An exposed β-sheet poses an awkward chemical problem: a binder has to cover scattered hydrophobic side chains while satisfying the charges and backbone groups between them. Such was the site on the endolytic peptidoglycan transglycosylase RlpA from Hyphomicrobiales, here paired with a 125-residue nanobody.

Target sequence: MRLVNVAITAVSSIFPLSASFADSEAGYFAKASYYSSGTLTASGERFDQNGFTAASKTLPFGARLKLTNLATGRSIVVRINDRGPFVRGRDLDLARGAADALGMIEAGTATLQVARQ

Starting nanobody: EVQLLESGGGEVQPGGSLRLSCAASGFISNVLFMSWYRQAPGKQREWVSTINRGGSTAYAESVKGRFTISRDNAKNTLYLQMSSLRAEDTAVYYCAKSVPKGPDVPAVGDLKWYWGQGTLVTVKP

All structures and outcomes were computed, and none has experimental support. Numbering runs sequentially along each chain and follows no antibody scheme. Each candidate was compared with its parent, the best design up to that point.

D110L replaced the binder's CDR3 Asp110, which formed a salt bridge with target Lys66. Predicted affinity decreased relative to the parent. The candidate had no reliable pose, but leucine cannot pair with a charge, so the lost bridge was a plausible cause.

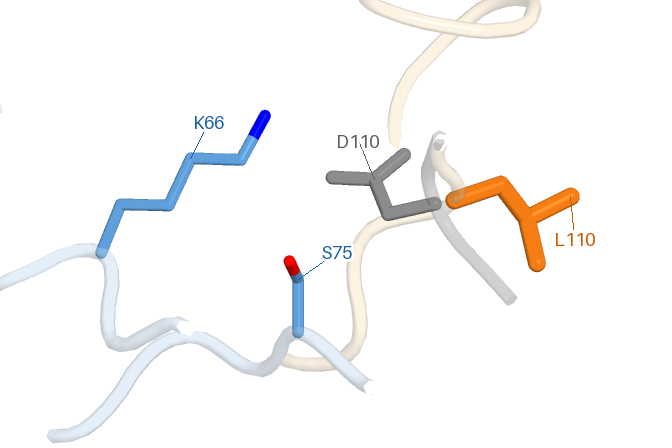
D110L is overlaid on the parent's pose near target Lys66 and Ser75, with the old side chain gray, the new one orange and target residues blue. Throughout, dashed lines are the polar contacts of just the one model drawn; the text goes by what most predictions agree on, which may be fewer bonds.

V108W/D110Q/L111Y altered the same aspartate and two CDR3 neighbors: Val108, which rested against target Arg74 and Ala101, and Leu111, which grazed target Thr68, Gly73 and Ser75. With these adopted, the binder was predicted to bind more loosely. Its placement was uncertain, and added bulk could not be separated from lost charge.

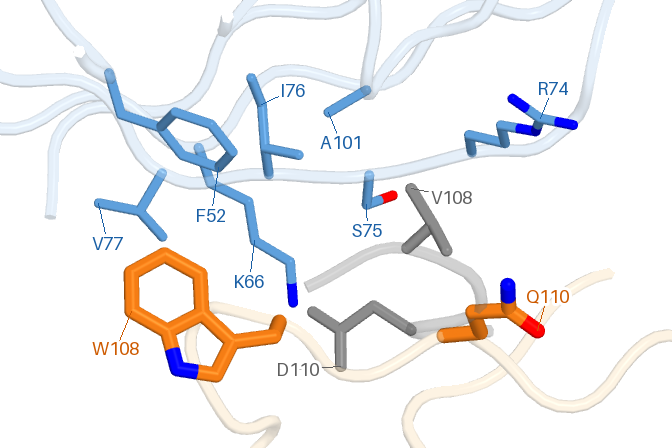
V108W and D110Q are overlaid on the parent's pose near target residues including Lys66, Arg74 and Ala101.

D110Q alone exchanged the binder's partner for target Lys66 for a neutral amide. Swapped into the parent, it impaired modelled binding. No dependable pose emerged, but taken with D110L, this suggested that the charge mattered in the starting loop and polarity alone could not replace it.

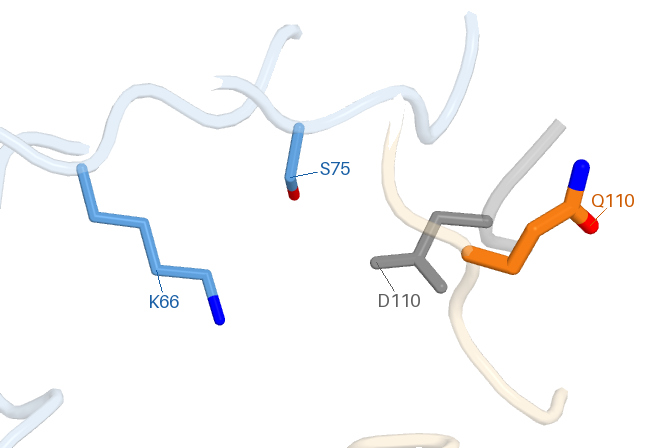
D110Q is shown with target Lys66 and Ser75.

N52D changed CDR2 Asn52, which hydrogen-bonded to the backbone of target Ala26 and lay against target Phe29. The computed effect on binding was unfavorable, and the geometry was unresolved. Aspartate has nearly the same shape but lacks the amide NH₂, so a hydrogen-bond donor was probably needed.

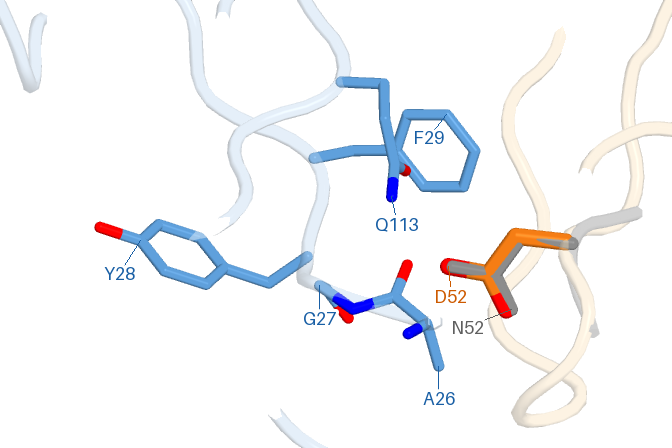
N52D is overlaid on the parent's pose beside target Ala26, Gly27, Tyr28, Phe29 and Gln113.

D104Q/D110H/L111Y changed binder Asp104, which had no steady contact, along with the bridge to target Lys66 and binder Leu111's light contact around target Gly73. In silico, it looked like a downgrade. No trustworthy pose was found; losing the bridge may have contributed, though no substitution was isolated.

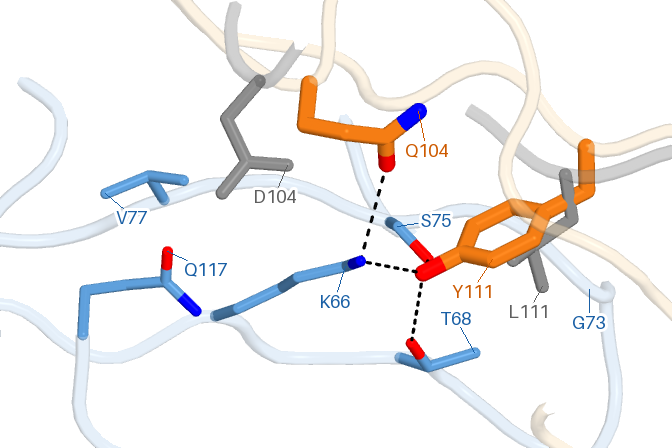
L111Y and D104Q are shown with target Lys66, Thr68, Gly73, Ser75, Val77 and Gln117.

R53M removed the charge of CDR2 Arg53, which only brushed target Ala26. Predicted affinity fell below the parent's. The candidate could not be placed reliably, and so faint a contact did not explain the loss.

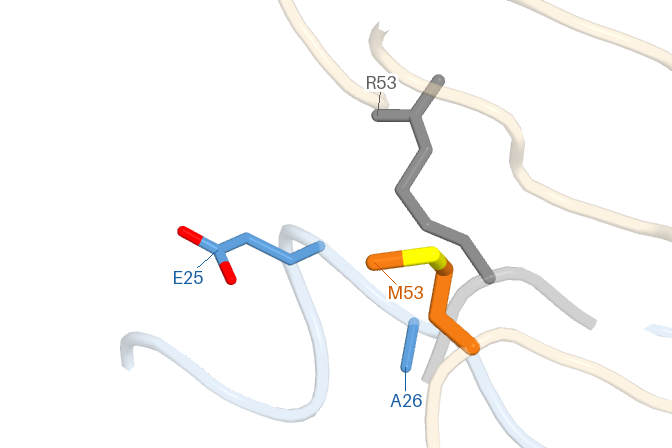
R53M is shown beside target Glu25 and Ala26.

W113L replaced CDR3 Trp113, which lay against target Gly73. With leucine there, the binder was expected to hold the target more loosely. The pose was uncertain, but glycine leaves the backbone exposed, and a flat ring may cover it better than a branched chain.

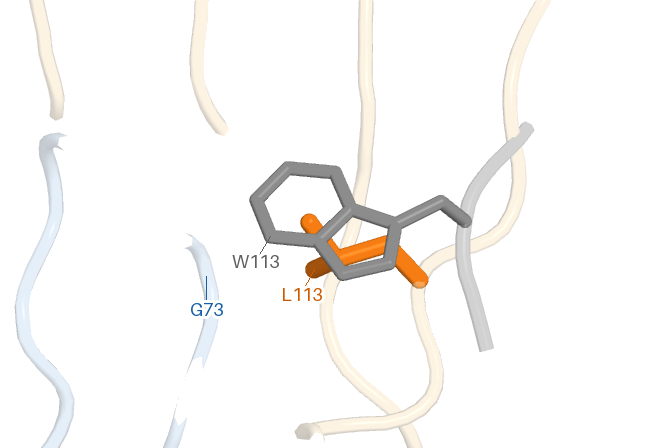
W113L is shown beside target Gly73.

F33L/R53F/W113L changed the binder's contacts with target Ala26 and Gly73 together with CDR1 Phe33, which covered target Thr68, Leu70 and Gln113. In the parent, the set weakened predicted binding and left no credible pose. W113L had been unfavorable alone, so the parts played by the other two remained unknown.

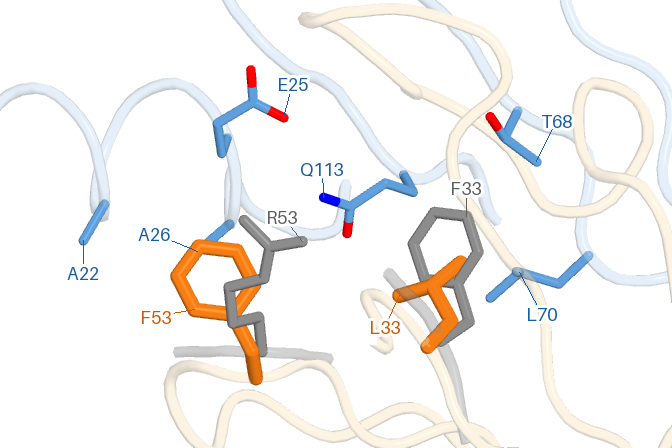
F33L and R53F are overlaid on the parent's pose near target residues including Ala26, Thr68, Leu70 and Gln113.

F33Y/A58H/V108L enlarged three binder residues: Phe33 over target Leu70, CDR2 Ala58 against target Phe29, and Val108 against target Arg74 and Ala101. The predicted effect was unfavorable. New contacts could not be assigned, although crowding at any of these packed positions was possible.

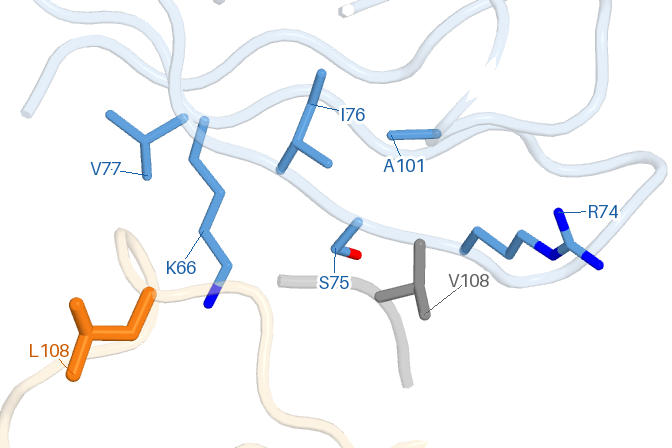
V108L is overlaid on the parent's pose near target residues including Arg74, Ile76 and Ala101.

L32Y/K101S/W113F changed binder Leu32 in CDR1 and Lys101 in CDR3, neither in steady contact, and shrank the ring over target Gly73. Checked computationally, it appeared a step down. Without a settled pose or single substitutions to compare, the cause stayed open.

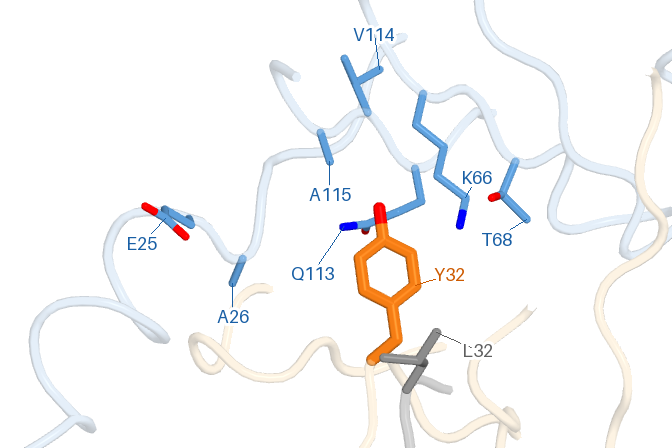
L32Y is shown with target residues including Ala26, Thr68 and Gln113.

K101S/A107P/D110F, still made on the starting design, changed three CDR3 residues: the noncontacting Lys101, Ala107, which grazed target Ser75, and Asp110, the partner of target Lys66. Predicted affinity increased greatly, and this candidate became the parent.

Binder Pro107 packed against target Phe52 and made a backbone-to-backbone hydrogen bond with target Val77. Binder Phe110 made a backbone hydrogen bond to target Lys66, while Ser101 still had no steady partner. Binder Asp104 and Pro106 settled against target Val77, and binder Arg53 against target Ala26. The binder lost Asn52's hydrogen bond to target Ala26 and Val108's packing against target Arg74. Proline restricts the backbone and may have shaped the loop to fit the target strand, outweighing the lost Asp110 bridge, but the credit belonged to the three substitutions together.

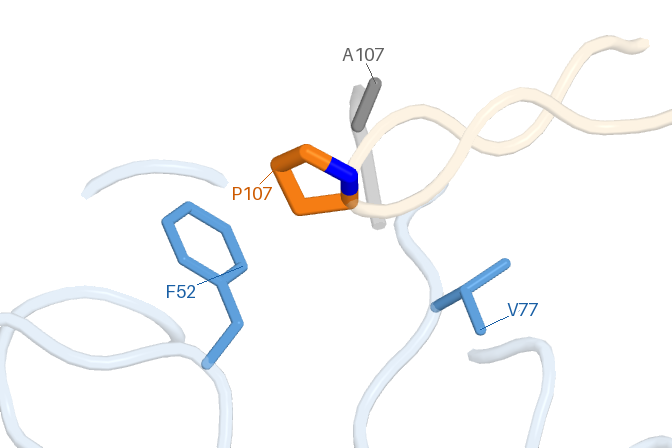
A107P is shown with target Phe52 and Val77, with the old binder laid onto the new pose.

P106K replaced the CDR3 proline now resting against target Val77. With it adopted, the binder was predicted to bind far more loosely. Lysine found no steady contact, the pose shifted, and binder Asp104 lost its packing against target Lys66 and Val77. Gains elsewhere, including a backbone hydrogen bond between binder Leu111 and target Gly73, did not compensate. Proline probably supplied both a nonpolar contact and loop stiffness.

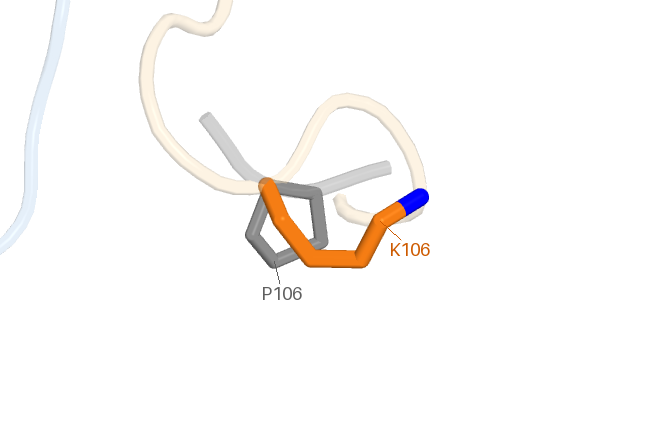
P106K is shown with the old binder laid onto the new pose and no target residue close enough to draw.

G109S added a side chain to CDR3 Gly109, whose backbone hydrogen-bonded to that of target Ser75. Placed in the parent, it impaired computed binding. Serine kept that bond and packed against Ser75, and binder Asn52 regained its bond to target Ala26. However, binder Arg53, Asp104 and Phe110 lost contacts with target Ala26, Val77 and Lys66, respectively. Even a small side chain may have disturbed the loop's fit.

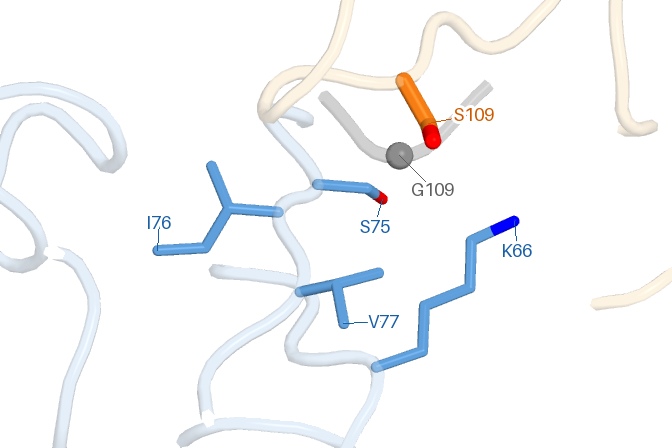
G109S is shown with target Lys66, Ser75, Ile76 and Val77.

S98A/D104P/W113L changed binder Ser98, which had no steady contact, Trp113 over target Gly73, and Asp104. In this parent, the aspartate packed against target Lys66 and Val77, formed a salt bridge with that lysine and hydrogen-bonded to target Gln117. The predicted effect was strongly unfavorable, with no reliable pose. Removing the aspartate plausibly added to the cost seen earlier for W113L, though their shares were unknown.

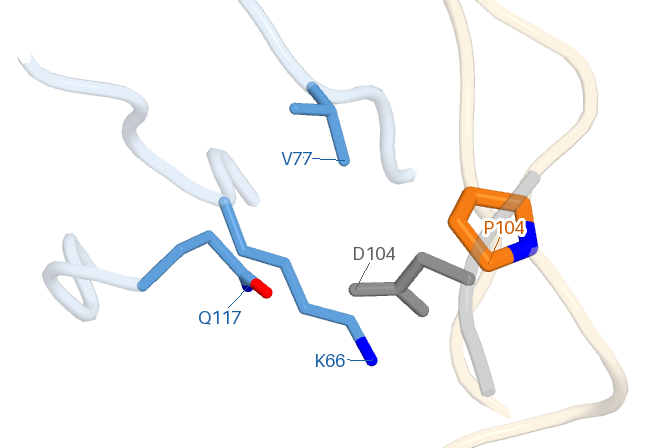
D104P is overlaid on the parent's pose beside target Lys66, Val77 and Gln117.

W113H put a smaller, more polar ring in place of the binder's tryptophan over target Gly73. In silico it looked like an upgrade, and it was carried forward as the parent. His113 only skimmed Gly73, but the pose shifted: framework Trp47 reached target Ala71, framework Glu61 formed a salt bridge with target Lys31, and binder Val108 regained target Arg74. Binder Arg53 lost its packing against target Ala26, as did Asp104 and Pro106 against target Val77. Since leucine had not helped in the earlier background, smaller size alone seemed insufficient; a compact polar ring may have allowed the binder to reseat.

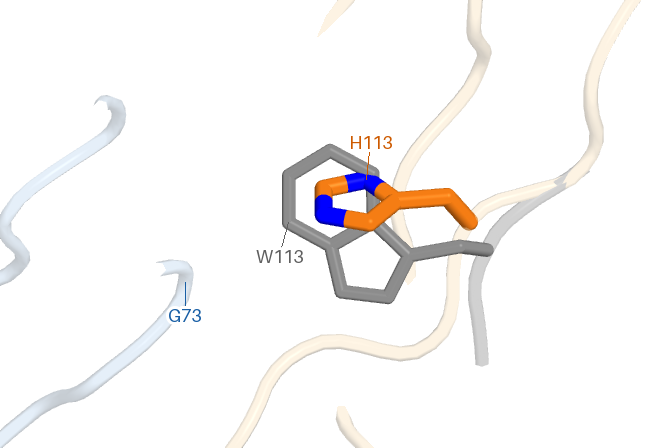
W113H is shown beside target Gly73, with the old binder laid onto the new pose.

N52I replaced binder Asn52, which now hydrogen-bonded to the backbones of target Ala26 and Gly27 and touched target Phe29. Predicted affinity dropped far below the parent's, and no pose could be trusted. Like aspartate, isoleucine has no side-chain donor, which supported the inference that the amide mattered.

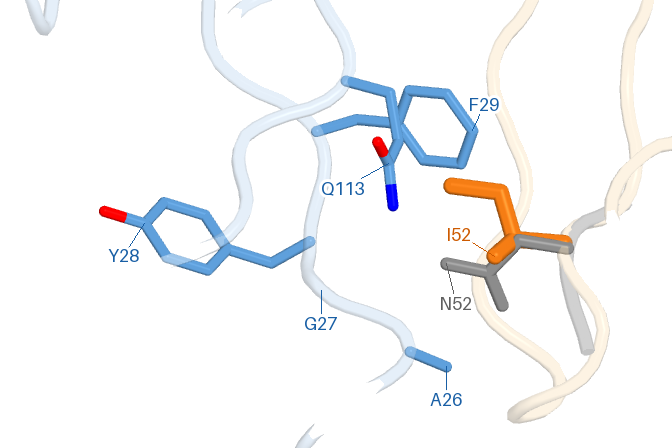
N52I is overlaid on the parent's pose beside target Ala26, Gly27, Tyr28, Phe29 and Gln113.

F33W/R53I/V108I changed binder Phe33 over target Thr68, Leu70 and Gln113, binder Arg53 at the edge of target Ala26, and binder Val108 against target Arg74 and Ala101. With all three adopted, the binder was predicted to bind much more loosely. Its placement was unresolved; the larger residues at 33 and 108 may have fitted poorly, but neither was tested alone.

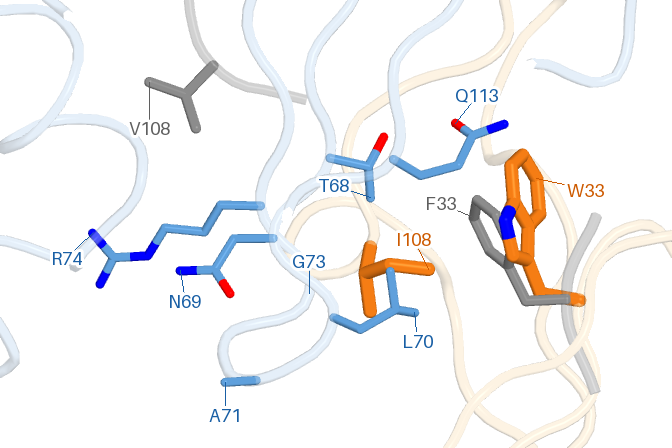
V108I and F33W are overlaid on the parent's pose near target residues including Thr68, Leu70, Arg74 and Gln113.

The best design overall carried K101S/A107P/D110F/W113H. It ranked far above the start, and its interface was predicted with confidence.

Final nanobody: EVQLLESGGGEVQPGGSLRLSCAASGFISNVLFMSWYRQAPGKQREWVSTINRGGSTAYAESVKGRFTISRDNAKNTLYLQMSSLRAEDTAVYYCAKSVPSGPDVPPVGFLKHYWGQGTLVTVKP

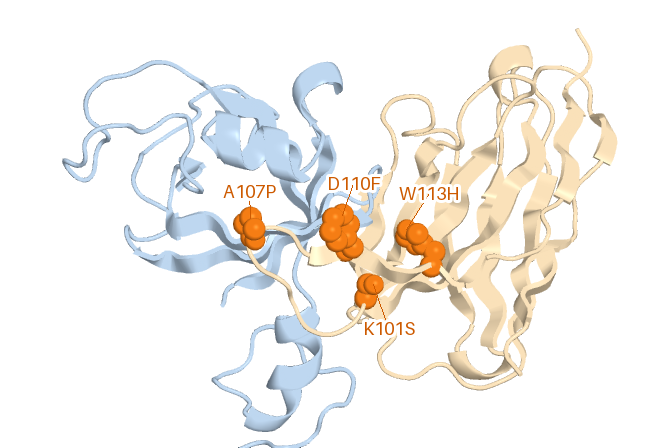
The whole final complex is shown with the target pale blue, the binder pale orange and the side chains that differ from the start as orange spheres.

The predictions favored a binder that covered target Phe29 and Leu70 with aromatic Phe33 and Trp47 and small Thr50, Ser56 and Ala58. Around that patch, binder Tyr37 and Asn52 hydrogen-bonded to the target backbone, while acidic Glu61 and Asp104 paired with target Lys31 and Lys66. In CDR3, they favored prolines at 106 and 107, the latter against target Phe52, and backbone pairing of Gly109 and Leu111 with target Ser75 and Gly73. Nonpolar Val108 and Phe110 lay against target Arg74, and histidine was preferred at binder position 113.

The predictions argued against removing the binder's amide at 52, and against methionine at 53, lysine at 106, serine at 109 or leucine at 113. Combinations that resized Phe33 or enlarged Val108 also fared worse, though those effects were never isolated. Giving up Asp110 was favored only alongside K101S and A107P, in a loop where Asp104 supplied the charge for target Lys66.